The starting design is a 124-residue nanobody (VHH) modelled against a CAT RNA binding domain-containing protein from Corynebacterium. All structures and outcomes here are model predictions, and experiments might show different effects on binding.

Target sequence: MKIVRVLNNNVVLATRDDGGEVVLTGWGLGFGKKAGQPVDKSKVKQVFVPEHGRNVDNMGSLLASLDLDYVDLATNLVDGVAGALIPHPESATVIALADHIQMSIKGRA

Starting nanobody: QVQLVESGGSLVQPGGSLRLSCAASGRTSSIVIMGWFRQAPGKEREFVAAINVVLDIPNYADSAKGRFTLSRDNTKNTVYLQMNSLKPDDTAVYYCAAMRFLLSSYRPGLFDYWGQGTQVTVSS

Residues are numbered sequentially along each chain, without an antibody numbering scheme. CDR3 supplies most of the interface. Its F101 lies against target Q46, F48, E90, S91 and V94, flanked by R100, which forms a salt bridge with target E90, and L102, which touches target Q46 and hydrogen bonds to it through the backbone. Binder L103 rests on target V78 and D79, and binder S104, S105 and R107 all hydrogen bond to this helical aspartate. Binder L110 and D112 meet target P89 and H88, respectively, in a loop.

In CDR1, S29 makes a backbone hydrogen bond to target R16, and V32 touches target V49. In CDR2, V54 sits against target R16 and V47, L55 against target V44 and V47, and D56 near the like-charged target D17. Each mutant is built on and compared with the template, meaning the best design up to that point.

## Mutant 1: R100S

R100S in CDR3 decreases predicted affinity. In the template, the arginine lies along target E90 and pairs with its carboxylate. Serine is short and uncharged, so it is unlikely to replace either interaction. The mutant cannot be placed reliably on the target, which leaves the lost salt bridge as a plausible but unconfirmed cause.

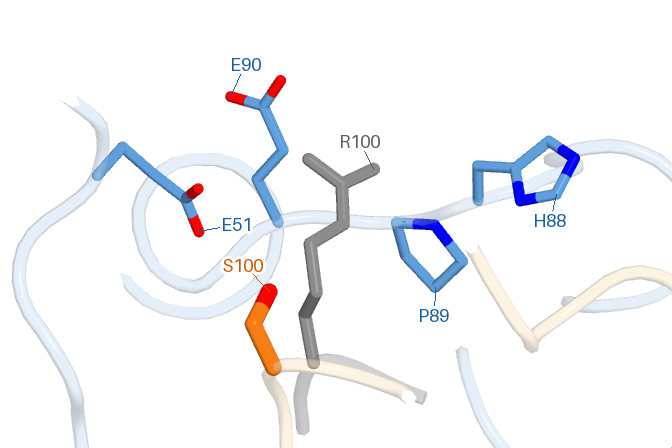
R100S is shown near target H88, P89 and E90, with the old side chain in gray, the new one in orange and target residues in blue. Throughout, dashed lines are the polar contacts of just the one model drawn; the text goes by what most predictions agree on, which may be fewer bonds.

## Mutant 2: R107N

With R107N, also in CDR3, predicted affinity is essentially unchanged. The arginine hydrogen bonds to the backbone of target D79, whereas the shorter asparagine makes no consistent contact. Elsewhere, binder R27 comes to rest on target H52, and binder D56 is no longer close to target D17. Either these shifts offset the loss or the original bond contributes little. The template is retained.

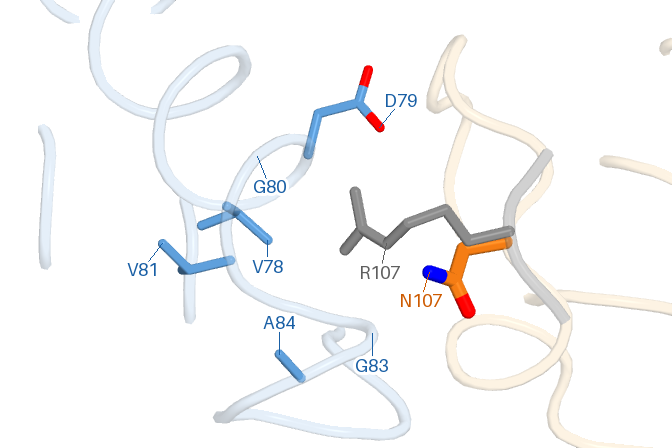
R107N is shown with target V78, D79, G80 and G83.

## Mutant 3: L55F

Predicted affinity decreases when CDR2 carries L55F. The leucine fits against target V44 and V47, a natural match of aliphatic side chains. Phenylalanine is also hydrophobic, but its larger, rigid ring may not fit the same space. The modelled complex is too uncertain to show where it goes.

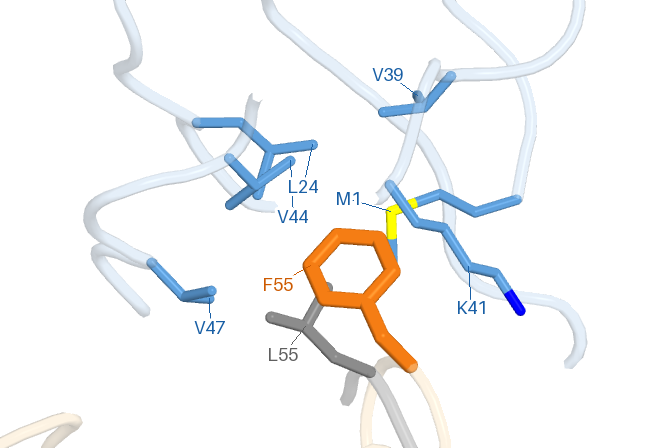
L55F is shown among target M1, K41, V44 and V47.

## Mutant 4: V53Y

The CDR2 substitution V53Y lowers predicted affinity. The valine only grazes target R16, and no dependable binding mode emerges with tyrosine. Since little direct contact is at stake, the bulky ring may instead disturb the loop that presents binder V54 and L55.

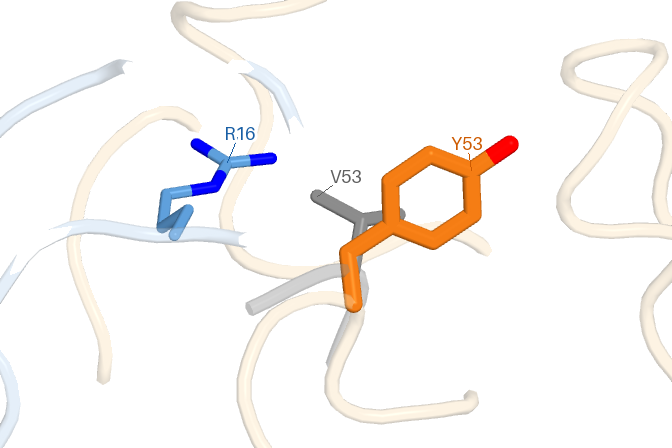
V53Y is shown beside target R16.

## Mutant 5: G109E

G109E in CDR3 increases predicted affinity. The glycine has no persistent contact with the target, and the glutamate only brushes target H88. Binder R107 gains a hydrogen bond to the backbone of target A82, binder D56 loses its unfavorable proximity to target D17, and binder R100 stops lying against target E90.

The new side chain's own contact hardly explains the gain. Replacing a flexible glycine may restrict CDR3 to a more suitable shape. This mutant becomes the template.

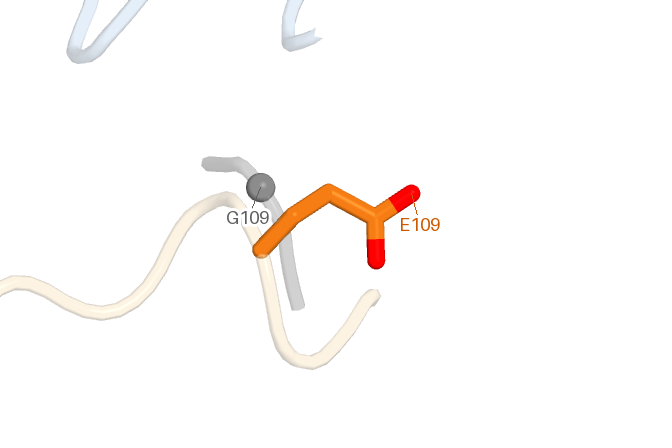
G109E is shown with no target residue near enough to be drawn.

## Mutant 6: R107Y

On the G109E template, R107Y brings a decrease in predicted affinity. Here the arginine forms a salt bridge with target D79 and hydrogen bonds to the backbone of target D79 and A82. The neutral tyrosine keeps only a marginal contact with D79, and binder L103 comes away from target P89.

Contacts gained by binder R27, L102 and S104, with target H52, Q46 and D79 respectively, do not compensate. Because asparagine was tolerated on the earlier template, a poor fit of the ring may matter alongside the lost charge.

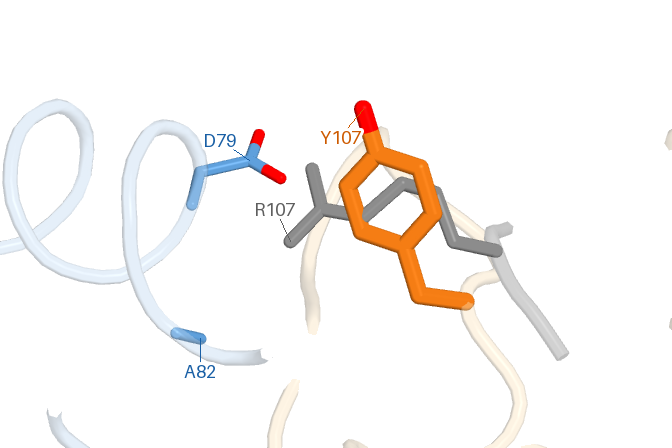
R107Y is shown with target D79 and A82.

## Mutant 7: L102D

A large increase in predicted affinity follows L102D in CDR3. In the current template the leucine makes only glancing contact with target Q46, while the aspartate forms a backbone hydrogen bond to this strand residue. Binder R100 again lies against target E90 and also bonds to the backbone of target H88, and binder S104 gains a backbone hydrogen bond to target D79. Binder R107 gives up its salt bridge with D79 and its bond to target A82.

The starting leucine also made the bond to Q46, so it is not specific to aspartate. A short polar side chain may help the loop settle there, while removing a hydrophobic group that had little to bury against. The template is now G109E/L102D.

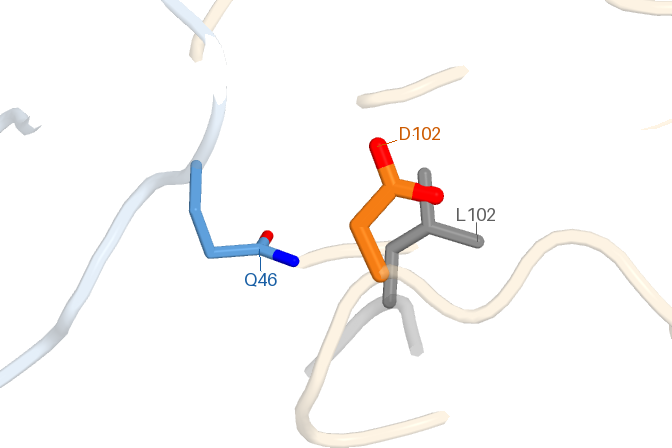
L102D is shown next to target Q46.

## Mutant 8: V53Y

Introduced into the G109E/L102D template, V53Y sharply decreases predicted affinity. Tyrosine, like valine, scarcely reaches target R16. The changes appear in CDR3, where R100 loses its bond to the backbone of target H88, F101 leaves target Q46, and D112 no longer rests on target H88. Binder R107 regains its bond to target A82. Both results for this substitution suggest that extra bulk here unsettles the wider interface without adding useful contact.

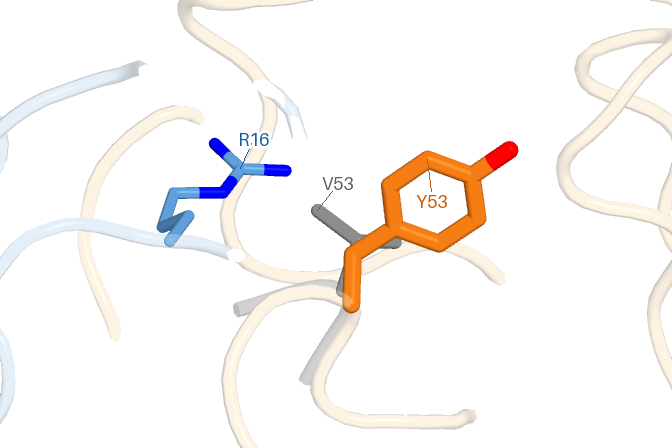
V53Y is shown in the G109E/L102D background with target R16.

## Mutant 9: R107K

Predicted affinity falls with R107K. Lysine preserves the positive charge and the hydrogen bond to the backbone of target D79, and it also bonds to the backbone of target G80. Binder R27, I31 and V32 gain contacts with target H52, R16 and V47, respectively, but binder F101 loses contact with target Q46.

The local contacts do not account for the decrease. The shift at F101, also seen with the second V53Y mutant, may contribute, and a positive charge at position 107 is evidently not sufficient.

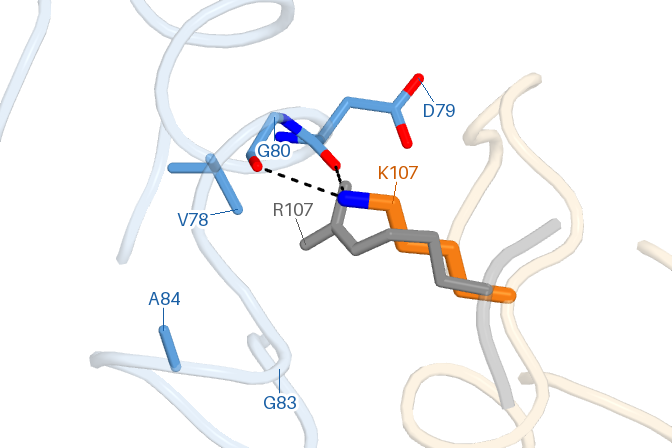
R107K is shown with target V78, D79, G80 and G83.

## Mutant 10: S104N/R107V

The CDR3 pair S104N/R107V leaves predicted affinity about where it was. Asparagine keeps the backbone hydrogen bond from position 104 to target D79 but loses the serine's side-chain bond. Valine trades the arginine's bond to the D79 backbone for nonpolar contact with target A82. The substitutions could each be neutral or could cancel one another, and neither is carried forward.

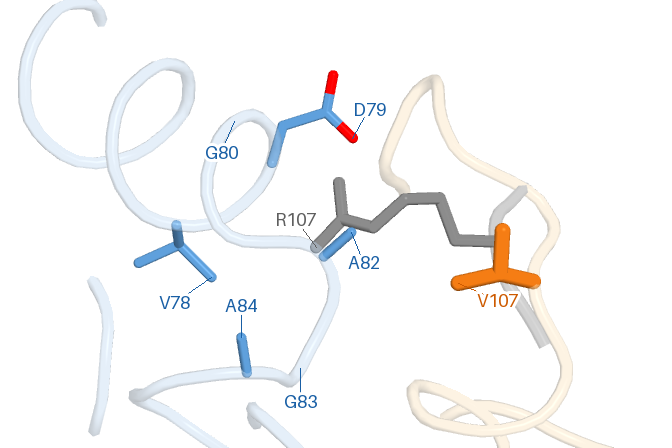
R107V, from the S104N/R107V pair, is shown with target D79, G80, A82 and G83.

## Mutant 11: D112Y

D112Y, near the end of CDR3, has no appreciable effect on predicted affinity. The aspartate both touches and hydrogen bonds to target H88. Tyrosine keeps only the surface contact, and binder R100 loses its bond to the H88 backbone. A ring against the histidine may make up for the lost polar interactions, so an acid does not seem essential here. The template stays the same.

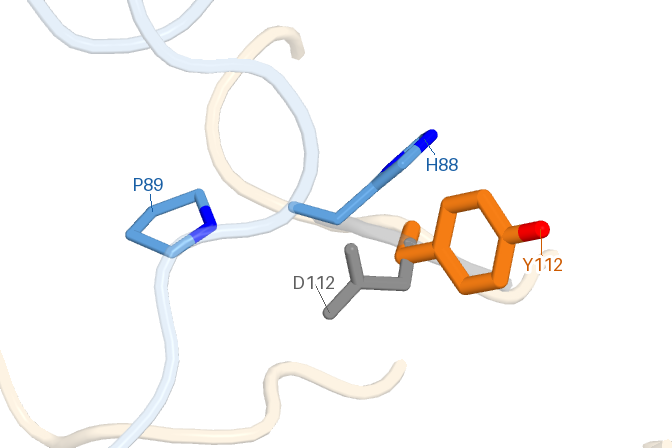
D112Y is shown with target H88 and P89.

## Mutant 12: V32F

Predicted affinity drops steeply with V32F in CDR1. The template valine sits against target V49, a compact hydrophobic pairing. The mutant has no reliable placement on the target, so its contacts cannot be assessed. As at position 55, an aromatic ring may be too large for a site that suits an aliphatic residue.

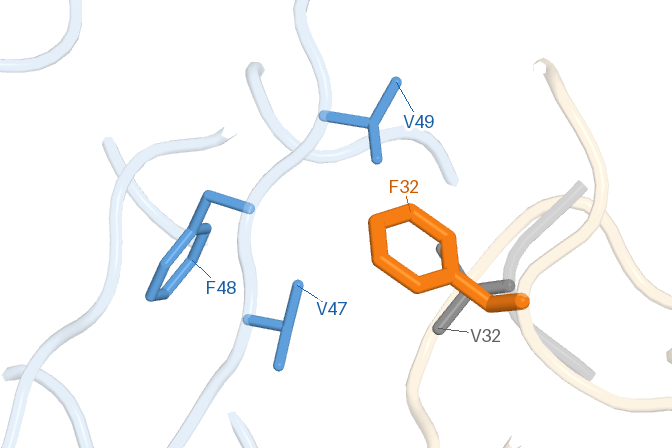
V32F is shown with target V47, F48 and V49.

## Mutant 13: S105L

S105L in CDR3 causes a large decrease in predicted affinity. The serine hydrogen bonds to target D79 through both its backbone and its hydroxyl. Leucine has no side-chain donor and would put a hydrophobic group beside the carboxylate. This mismatch is a likely explanation, although the mutant's binding mode is too uncertain to confirm it.

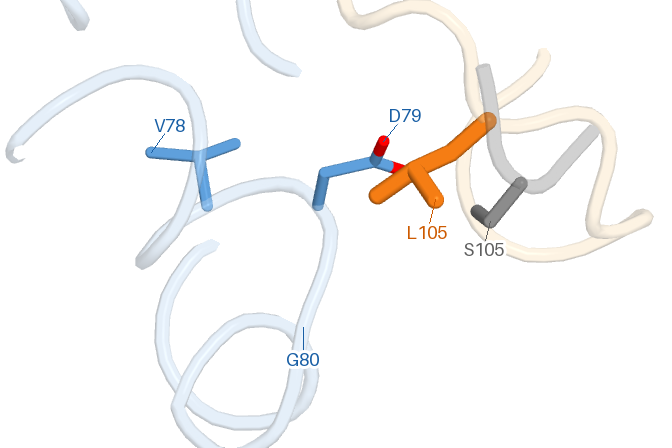
S105L, superimposed on the earlier design's pose, is shown with target V78, D79 and G80.

## Mutant 14: S30G/S105N

For S30G/S105N, predicted affinity holds roughly steady. Position 30 in CDR1 only skims target V49, whether it is serine or glycine. At position 105, asparagine loses the backbone hydrogen bond but lies against target D79 and bonds to it through its side chain. Asparagine is similar in size to leucine, so the contrast suggests that polarity matters here, with the caveat that S30G is also present. Neither substitution is kept.

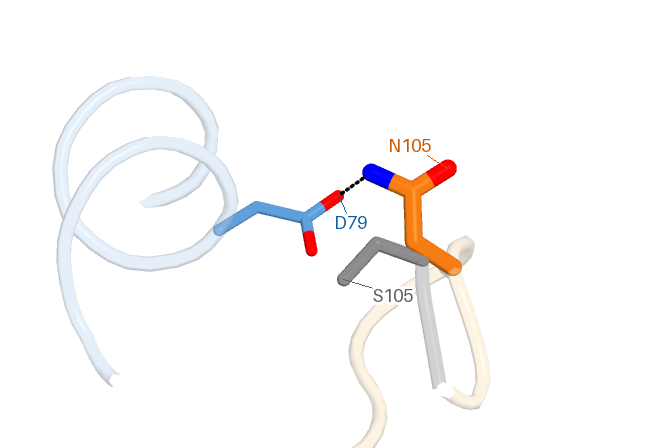
S105N, from the S30G/S105N pair, is shown beside target D79.

## Mutant 15: F111V/D112T

Together, F111V/D112T in CDR3 increase predicted affinity. The phenylalanine is only marginally in contact with target H88, whereas the valine makes a backbone hydrogen bond to it. Threonine stays against H88 but drops the aspartate's hydrogen bond.

These beta-branched residues favor an extended backbone, which might position this segment better along the target loop. Neither is tested alone, so the gain belongs to the pair. Both enter the template.

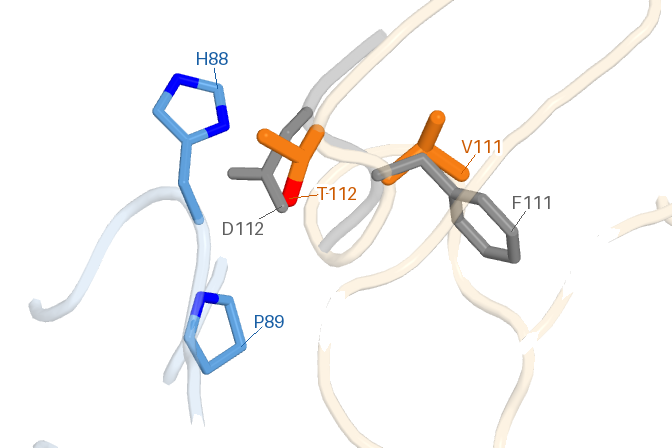
F111V/D112T is shown with target H88 and P89.

## Mutant 16: D102E

Lengthening the acid with D102E decreases predicted affinity. The aspartate's backbone hydrogen bond to target Q46 disappears, the glutamate finds no stable contact, and binder L103 loses contact with target P89. The charge is unchanged, so the advantage of aspartate over both glutamate and leucine probably involves its short, polar shape and its effect on the loop.

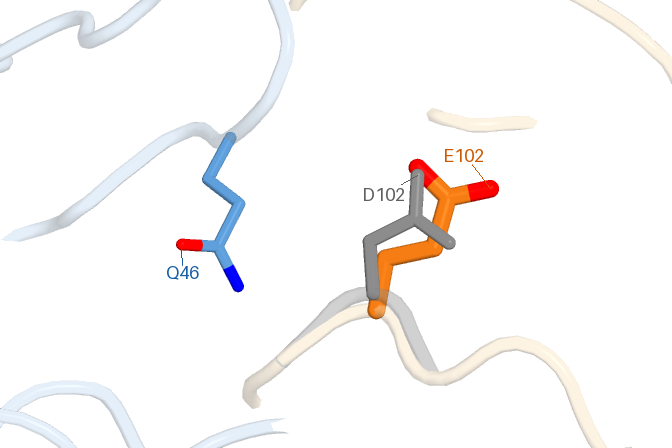
D102E is shown next to target Q46.

## Final design and target preferences

The best design carries L102D/G109E/F111V/D112T, all in CDR3. Its predicted affinity is much higher than that of the starting nanobody, and its interface is modelled with confidence.

Final nanobody: QVQLVESGGSLVQPGGSLRLSCAASGRTSSIVIMGWFRQAPGKEREFVAAINVVLDIPNYADSAKGRFTLSRDNTKNTVYLQMNSLKPDDTAVYYCAAMRFDLSSYRPELVTYWGQGTQVTVSS

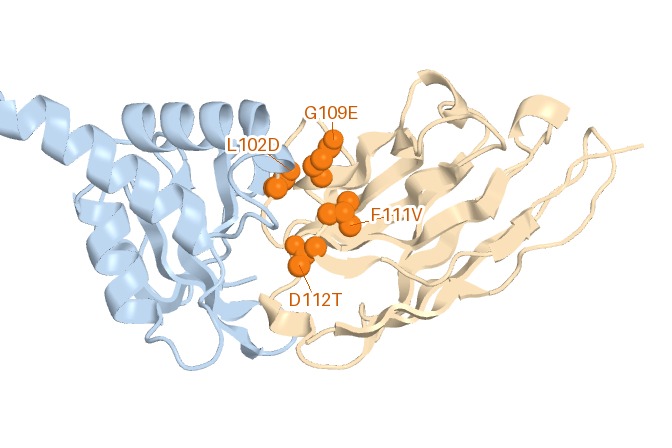
The whole final complex is shown with the target in pale blue, the binder in pale orange and the side chains that differ from the start as orange spheres.

The predictions favor an interface centered on CDR3. Binder F101, which is never varied, spans target Q46, F48, E90, S91 and V94. Beside it, arginine is preferred to serine at position 100, opposite target E90, and aspartate to leucine or glutamate at 102, where the backbone meets target Q46. Target D79 is served by small hydrogen-bonding residues at binder 104 and 105. Arginine remains at 107, although asparagine, or valine together with S104N, is tolerated. Along target H88 and P89, the favored combination is binder E109, V111 and T112, with L103 and L110 resting on the proline.

In CDR1 and CDR2, the predictions favor keeping the aliphatic V32, V54 and L55 against target V44, V47 and V49, with a compact valine at binder 53. The changes to avoid are aromatic rings at binder 32, 53 and 55, leucine at 105, tyrosine or lysine at 107, a longer acid at 102, and shortening R100 to serine.